# An antibody Fv against the helix and strand edge of an IPExxxVDY family protein

This site posed a mixed chemical problem. The target, an IPExxxVDY family protein from Bacteroidota, presented a helix running through a short loop into a strand, with exposed backbone groups lying among hydrophobic and charged side chains. A binder had to cover the nonpolar surface while compensating the polar groups for the water it displaced.

Target sequence: MSKIVLSLEEDYDFVLIGISCHTKDYRLCWELNKILAVDLIRAENLEISKKNIVSSFSFYEFIDDANYIEYYLISNRGNSGYLVPEQKTMDFFLMIKGNISDNHTKNCIAKINSLSLVLTSFNVNPNQLKSKQNLLF

Starting Fv: VH: EVTLKESGPALVKPTQTLTLTCTFSGFPLSDDDVNVGWIRQPPGKALEWLANIFPEDFKVYNPSLKNRLTISKDTSKNQVVLTMTNMDPVDTATYYCARKDDDGRVVWGQGTMVTVSS VL: DIQMTQSPSSLSASVGDRVTITCLASEDIDYLLAWYQQKPGKAPKLLIYAADILMSGVPSRFSGSGSGTDYTLTISSLQPEDFATYYCQQSKSDTRTFGGGTKVEIK

Folding the sequences together gives this model.
Amino acid sequence: MSKIVLSLEEDYDFVLIGISCHTKDYRLCWELNKILAVDLIRAENLEISKKNIVSSFSFYEFIDDANYIEYYLISNRGNSGYLVPEQKTMDFFLMIKGNISDNHTKNCIAKINSLSLVLTSFNVNPNQLKSKQNLLF
Amino acid sequence: EVTLKESGPALVKPTQTLTLTCTFSGFPLSDDDVNVGWIRQPPGKALEWLANIFPEDFKVYNPSLKNRLTISKDTSKNQVVLTMTNMDPVDTATYYCARKDDDGRVVWGQGTMVTVSS
Amino acid sequence: DIQMTQSPSSLSASVGDRVTITCLASEDIDYLLAWYQQKPGKAPKLLIYAADILMSGVPSRFSGSGSGTDYTLTISSLQPEDFATYYCQQSKSDTRTFGGGTKVEIK
């Protein structure tokens, strides 16, 4: 029997885009839906529990079954702290799960950066984040 | 069509405060749509970014100048205002305002020359 | 802060020459780089954003390339109207630093 070796990088096979944007989550969601031609809808907040403290983060999702792509917009600042504290300058994350090309990712980031309400956005390697376990849902 | 025009004094004495105004035509300035920056250029030298104002009144300043700069907006007058304190002859430059729209286009004003001398 | 080192600071070229201008960032800027053209006495004009996307109305002889810290503006066949100073600007950080500029002189 051959031995299967799994790496932590396989558990984090998604694109993560950090977005610096000092506006409300629903305003950014509306602009992202327009520029990316997607349909992010508010879902139940993402909740993280550590040592009896529950942090709650706004959460939007769109499941594109036709293309096998999932989109999630998640706030980085919650009621009791950060989802990814090592990235405090990012106000939101857009997570994209599925088989998308590097060129598609680059074009996505360019479209997000074209929005007047966005200060900056860029690709974040989730495998290099200390808090990456918070991004498994 | 959006146009921008800078206005302010052409001559400022050392230590005085400079006030520059960027006035918009063809687009009403609102809290949700503002993305306006100020950039300067000393004669014969490179462009230097000074400050930006973003939606929700979020402001960012060049760190080397942040103690001297204030950016603000007045939507009733369709204006963005920059003040710069304690002017010095090295601050002699052409000052530009620029706006980024939702298509990623950047529109610049024509610039205004400010000379700092006694 | 992210520092942009632009080279050369000036160059002289003939009409029809291929011209290359380089911009080096002090850290990875993830394609978040713009190229501006400035003619004497005029405000800068945005040519390219996101490293390689041409603005509408910009001649196809202009192109951008690069990744990470290294970016390049190319003019494939220099024209008399391309006499100008060219600047890169990074937008990875919210402090929008410019390169030092490259003055292109046409013989």
């Amino acid at each position: 029997m051959s031995k299967i070796v799994l790496s932590l990088e396989e558990d984090y096979d998604f694109v993560l885009i950090g977005i610096s944007c000092h506006t409300k989550d629903y305003r950014l969601c509306w602009e992202l839906n327009k520029i990316l031609a997607v349909d992010l809808i508010r879902a139940e907040n993402l909740e993280i529990s550590k040592k009896n403290i529950v942090s709650s983060f706004s959460f939007y999702e769109f499941i594109d079954d036709a293309n096998y792509i999932e989109y999630y917009l998640i706030s980085n600042r919650g009621n009791s702290g950060y989802l990814v504290p090592e990235q405090k300058t990012m106000d939101f994350f857009l997570m994209i799960k599925g088989n998308i090309s590097d060129n598609h990712t680059k074009n996505c980031i360019a479209k997000i950066n074209s929005l007047s309400l966005v200060l900056t956005s860029f690709n974040v390697n989730p495998n290099q984040l200390k808090s990456k376990q918070n991004l498994l849902f | 069509e959006v146009t921008l025009k800078e206005s302010g004094p052409a001559l400022v004495k050392p230590t005085q405060t400079l006030t520059l105004t960027c006035t918009f035509s063809g687009f009403p300035l609102s809290d949700d749509d503002v993305n306006v920056g100020w950039i300067r250029q000393p004669p014969g030298k490179a462009l230097e970014w000074l400050a930006n104002i973003f939606p929700e009144d979020f402001k960012v300043y060049n760190p080397s100048l942040k103690n001297r700069l204030t950016i603000s907006k007045d939507t009733s007058k369709n204006q963005v205002v920059l003040t710069m304190t304690n002017m010095d002859p090295v601050d002699t430059a052409t000052y530009y305002c620029a706006r980024k729209d939702d298509d990623g286009r950047v529109v610049w004003g024509q610039g205004t020359m400010v000379t700092v001398s006694s | 802060d992210i520092q942009m080192t632009q080279s050369p600071s000036s160059l002289s070229a003939s009409v029809g020459d291929r011209v290359t201008i380089t911009c080096l960032a002090s850290e990875d800027i993830d394609y978040l780089l713009a190229w501006y053209q400035q003619k004497p006495g005029k405000a800068p004009k945005l040519l390219i954003y996101a490293a390689d996307i041409l603005m509408s109305g910009v001649p196809s002889r202009f192109s951008g390339s690069g990744s990470g810290t290294d970016y390049t503006l190319t003019i494939s066949s220099l024209q008399p109207e391309d006499f100008a100073t060219y600047y890169c600007q990074q937008s990875k950080s919210d402090t929008r630093t410019f390169g030092g500029g490259t003055k292109v002189e046409i013989k």

All structures and changes in binding described here were predicted, and none was measured. Binder residues carry H: or L: for the heavy or light chain, and target residues have no prefix. Numbering runs sequentially along each chain and follows no antibody scheme. Each mutant was built from and compared with the reference, the best design up to that point.

## The loop and the strand

H:P55D/H:D102T/L:D30L came out far behind in the prediction. In the starting design, H:Pro55 had rested against Leu117, H:Asp102 had hydrogen-bonded to Ser116, and L:Asp30 had met Phe122 and bonded to the Asn123 backbone. The mutant could not be placed reliably on the target, so the loss of those bonds was only a plausible cause. The start remained the reference.

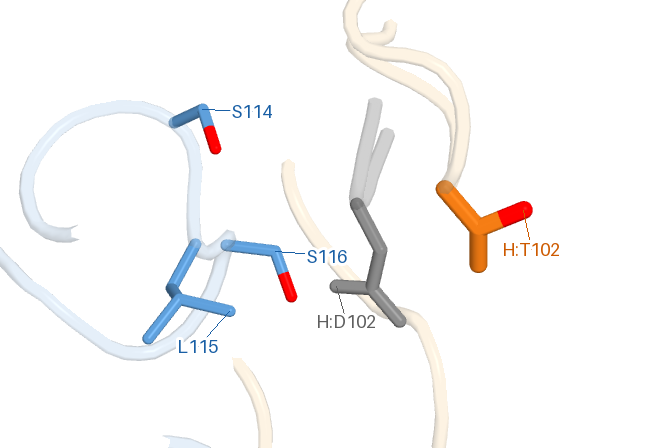
H:D102T is overlaid on the earlier pose beside Ser114, Leu115 and Ser116, with the old side chain gray, the new one orange and target residues blue. Throughout, dashed lines are the polar contacts of just the one model drawn; the text goes by what most predictions agree on, which may be fewer bonds.

With L:D30Q alone, predicted affinity rose sharply. The glutamine in CDR-L1 kept the hydrogen bond to the Asn123 backbone and lay against Asn123, where the aspartate had leaned on Phe122. Elsewhere, H:Gly104 gained a main-chain hydrogen bond with Ser114. A longer, neutral amide may have reached the strand more comfortably, without the cost of desolvating a charge. This mutant became the reference.

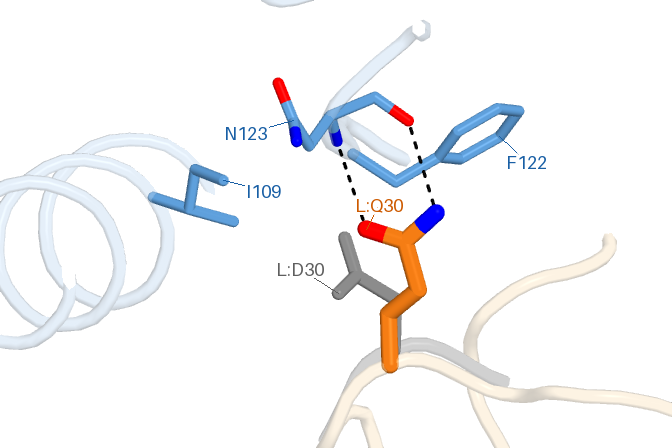
L:D30Q is shown with Ile109, Phe122 and Asn123.

## The helix and the patch around Leu119

H:F58Q/H:K100N/L:D52W was predicted to impair binding severely and was dropped. H:Phe58 had covered His22 and Leu119, H:Lys100 had bonded to the Asn113 backbone near the helix end, and L:Asp52 had formed a salt bridge with Lys106. No trustworthy pose emerged. Tryptophan could not have preserved the salt bridge, but any of the replacements might have been responsible.

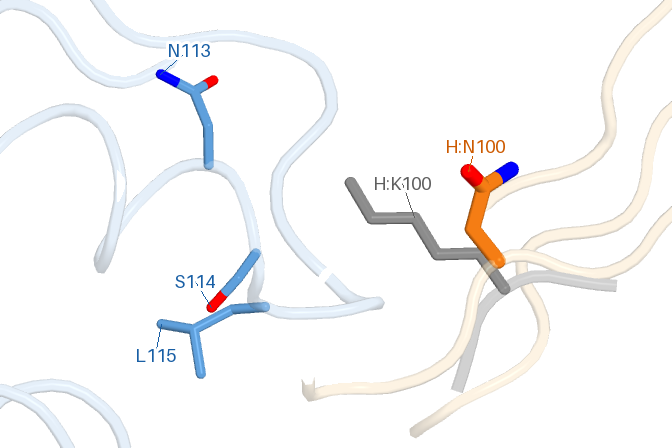
H:K100N is overlaid on the earlier pose beside Asn113, Ser114 and Leu115.

The modelled interface improved with H:F54Y/L:D94L, and both replacements were carried forward. H:Tyr54 sat against Leu119 as the phenylalanine had. In CDR-L3, L:Asp94 had only grazed Leu119, whereas leucine settled against both Leu119 and Thr120. Nonpolar cover for a nonpolar patch was the likelier explanation, although neither replacement was tested alone.

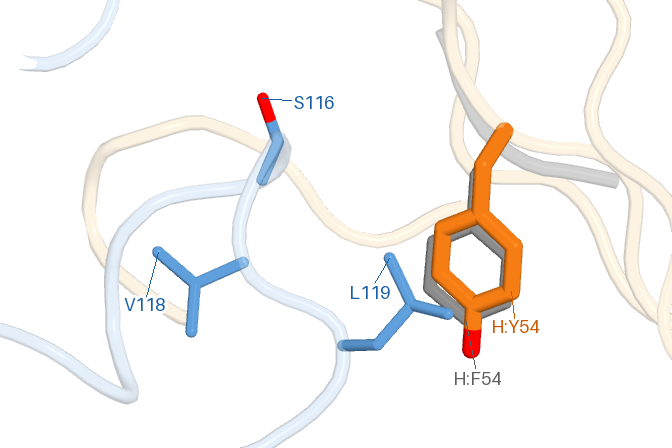
H:F54Y is shown with Ser116, Val118 and Leu119.

## CDR-H2 and His22

Predicted affinity fell with H:E56H/H:F58S/L:Y31D, leaving the reference unchanged. H:Ser58 hydrogen-bonded to His22 but gave up the ring's contact with Leu119. H:His56 lay against Thr23, where the glutamate had met His22, and L:Asp31 added a salt bridge to Lys106, which the tyrosine had simply rested on. The new polar contacts apparently did not repay the loss of aromatic surface.

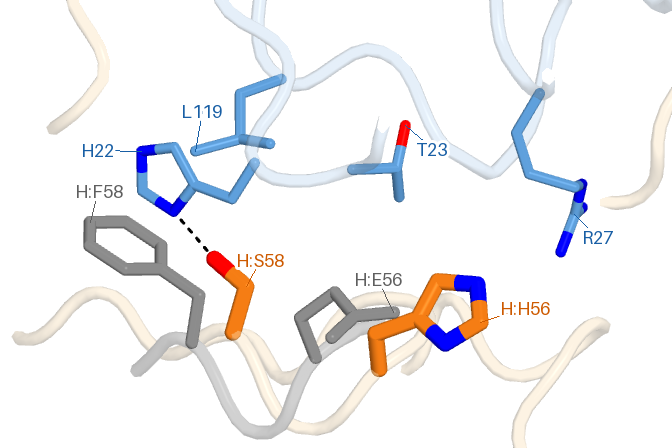
H:F58S and H:E56H are shown with His22, Thr23, Arg27 and Leu119.

H:F58H/H:D103L/L:Q30S came out behind in the prediction and was not kept. H:His58 retained contact with His22 and Leu119 and added a hydrogen bond to His22, while H:Leu103, like the aspartate, hardly reached Ser114. The clearest loss was at L:Ser30, which was probably too short to maintain the bond to the Asn123 backbone.

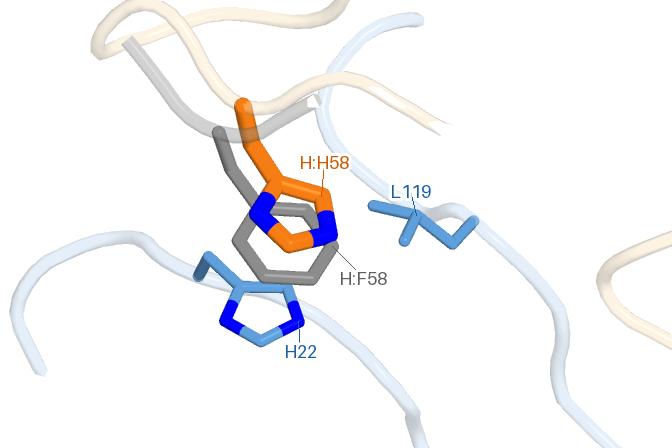
H:F58H is shown with His22 and Leu119.

With H:F58N/H:D101T/L:I53F the modelled interface deteriorated, and the reference stood. H:Asn58 bonded to His22 and lost Leu119, as serine had. H:Thr101 stayed marginal, and L:Phe53 made fuller contact with Ala110 than isoleucine had. Uncovering Leu119 may have outweighed the extra packing along the helix.

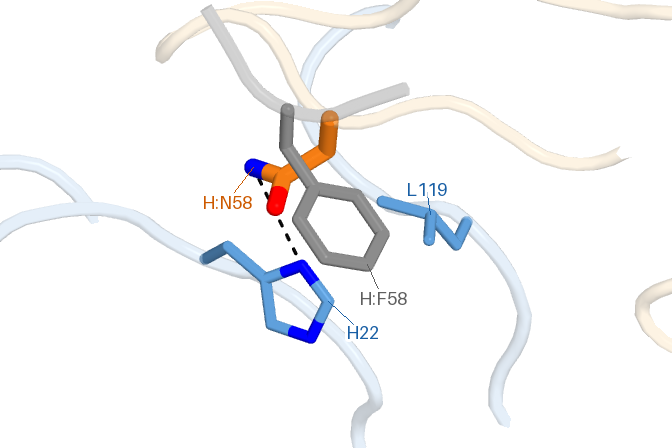
H:F58N is shown with His22 and Leu119.

## CDR-H3 and the end of the helix

H:D101E/H:D102N/H:D103G was predicted to improve binding and became the reference. H:Asn102 preserved the hydrogen bonds to the side chain and backbone of Ser116, added contact with Leu115 and removed a negative charge beside Glu31. H:Gly103 formed a main-chain bond with Ser114, which the aspartate had only brushed, while H:Glu101 remained peripheral. L:Leu32 and L:Tyr49 gained packing on the helix as H:Asn35, H:Pro55 and H:Lys100 lost some of theirs. A less acidic, more flexible loop may have fitted better, but no single replacement could take the credit.

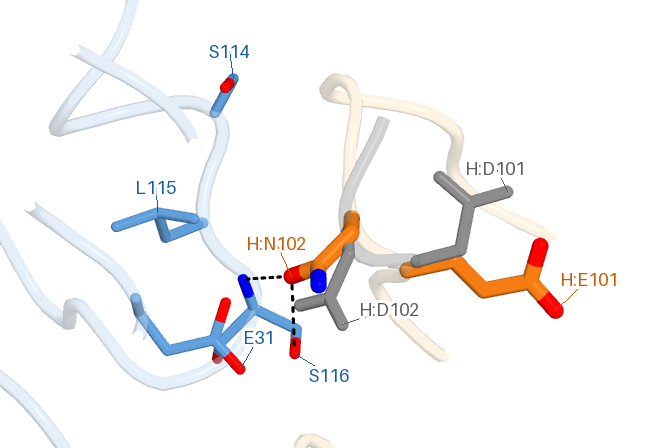
H:D102N and H:D101E are shown with Glu31, Ser114, Leu115 and Ser116.

H:G103Y left predicted affinity about where it was, so glycine stayed. The tyrosine kept the main-chain bond with Ser114 and reached Ile35 without evident benefit. That bond therefore did not seem to require glycine.

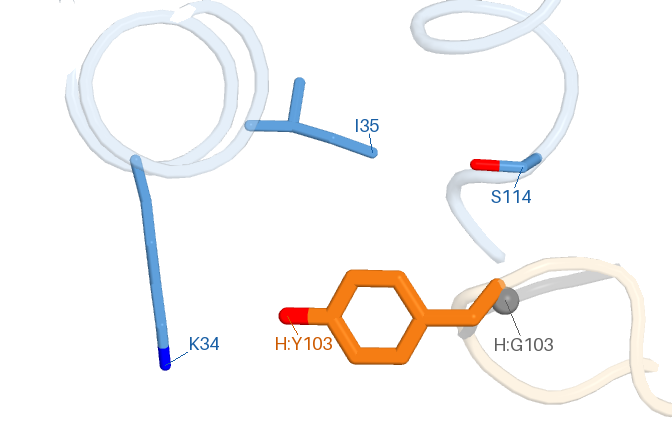
H:G103Y is shown with Lys34, Ile35 and Ser114.

## The light chain along the strand

L:Q30N/L:Y31E/L:R96I fell behind in the prediction and was set aside. L:Asn30, a methylene shorter than glutamine, still touched Phe122 but lost the Asn123 backbone bond. L:Glu31 made less contact with Lys106 than tyrosine had, despite its complementary charge, and L:Ile96 could not replace the arginine's bond to the Leu119 backbone. The missing bonds along the strand were a likely cause.

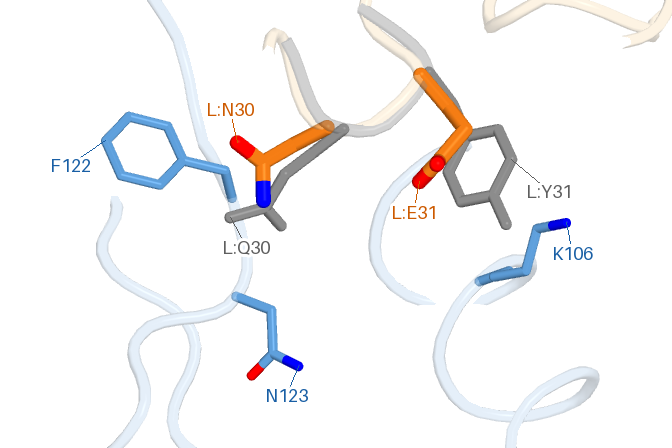
L:Q30N and L:Y31E are shown with Lys106, Phe122 and Asn123.

Predicted affinity fell steeply for H:K100Y/L:Q30I/L:L32Q, and the reference was retained. H:Tyr100 lost the lysine's bond to the Asn113 backbone, and L:Ile30 kept contact with Phe122 but not the bond to Asn123. L:Gln32 exchanged leucine's packing against Asn113 and Phe122 for hydrogen bonds to Asn113, Thr120 and the Ser121 backbone, which evidently did not offset the combined losses.

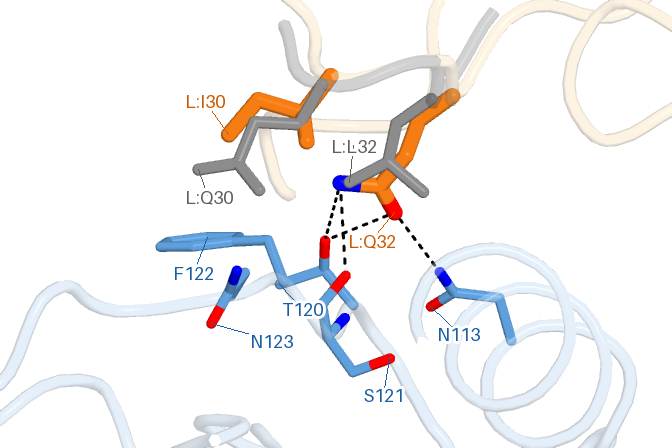
L:L32Q and L:Q30I are shown with Asn113 and the strand from Thr120 to Asn123.

## The charged rim

H:D32Y/L:Y49D came out roughly level in the prediction and was not adopted. H:Tyr32 traded a salt bridge with Arg27 for packing against it, and the framework residue L:Asp49 lost the tyrosine's contact with Ser114. Packing regained by H:Asn35, H:Pro55 and H:Lys100 may have compensated.

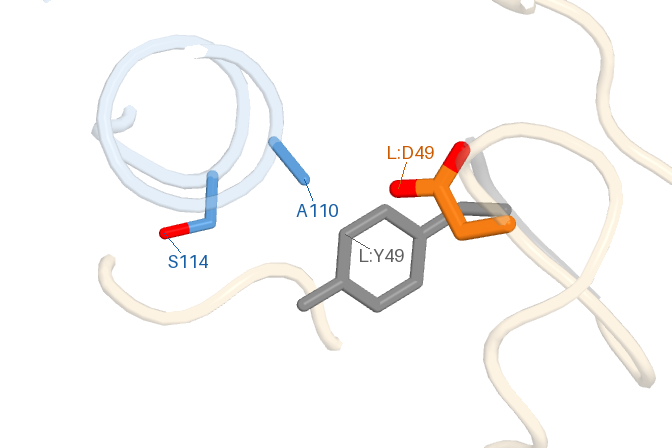
L:Y49D is shown with Ala110 and Ser114.

H:N102D/L:L94I made little difference to predicted binding, and the reference held. H:Asp102 put a negative charge back beside Glu31 and lost Leu115, yet kept the bonds to Ser116. L:Ile94 still covered Leu119, though no longer Thr120. The retained contacts seemed to matter more than those surrendered.

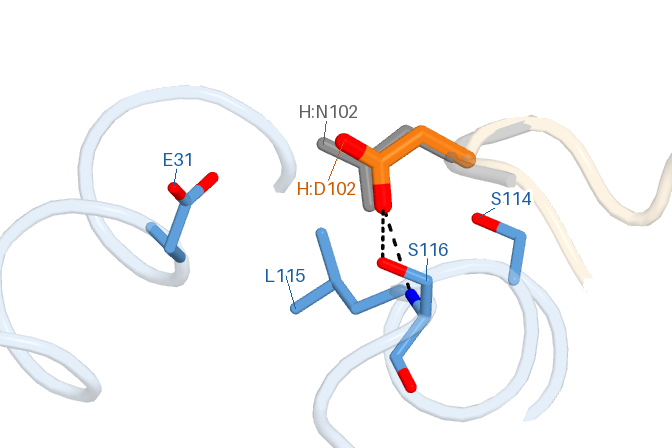
H:N102D is shown with Glu31, Ser114, Leu115 and Ser116.

With H:E56D/H:N102D/L:Y31L, predicted affinity was essentially unchanged, and nothing was carried forward. H:Asp56 lay against His22 in place of the glutamate's salt bridge with Lys24, and L:Leu31 rested on Lys106 as tyrosine had. H:Asp102 again held Ser116, which cast further doubt on charge relief at Glu31 as the sole source of the earlier CDR-H3 gain.

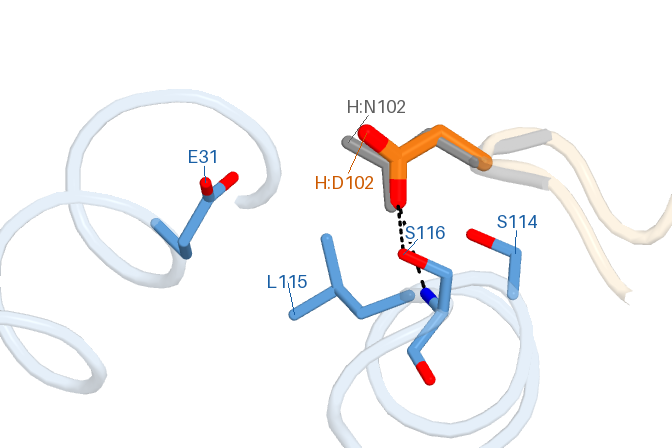
H:N102D in this mutant is shown beside Glu31, Ser114, Leu115 and Ser116.

## The whole interface

The best design combined L:D30Q, H:F54Y/L:D94L and H:D101E/H:D102N/H:D103G. It came out far ahead of the start in the prediction, with a confidently modelled interface.

Final Fv: VH: EVTLKESGPALVKPTQTLTLTCTFSGFPLSDDDVNVGWIRQPPGKALEWLANIYPEDFKVYNPSLKNRLTISKDTSKNQVVLTMTNMDPVDTATYYCARKENGGRVVWGQGTMVTVSS VL: DIQMTQSPSSLSASVGDRVTITCLASEDIQYLLAWYQQKPGKAPKLLIYAADILMSGVPSRFSGSGSGTDYTLTISSLQPEDFATYYCQQSKSLTRTFGGGTKVEIK

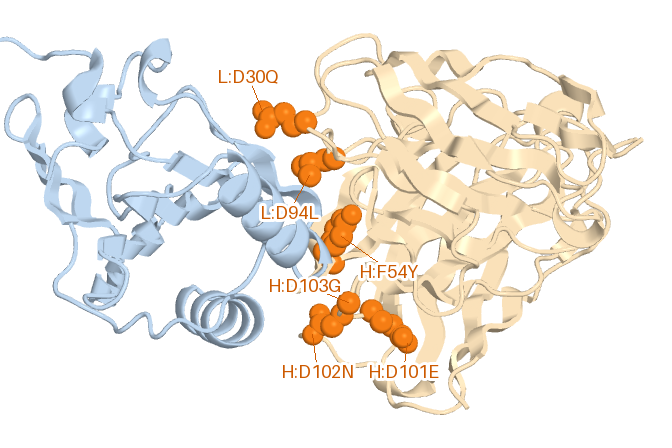
The final complex is shown with the target pale blue, the binder pale orange and the side chains that differ from the start as orange spheres.

The predictions chiefly favored hydrogen bonds to the target's backbone: glutamine at L:30 for Asn123, long basic donors at L:96 and H:100 for Leu119 and Asn113, and asparagine or aspartate at H:102 for Ser116. The binder's own main chain served Ser114 from H:103 and H:104, and Thr120 from L:91 and L:92. Around Leu119, the predictions favored aromatic rings at H:54 and H:58 and an aliphatic side chain at L:94. Only the glutamine's benefit was isolated, so the other preferences were inferred from combined replacements.

The rim salt bridges to Arg27 and Lys24 appeared exchangeable, and extra bulk at H:103 added no clear benefit. The changes to avoid, on these predictions, were short or nonpolar side chains at L:30, small polar ones at H:58, and trading away a bond to the target's backbone for new contacts elsewhere.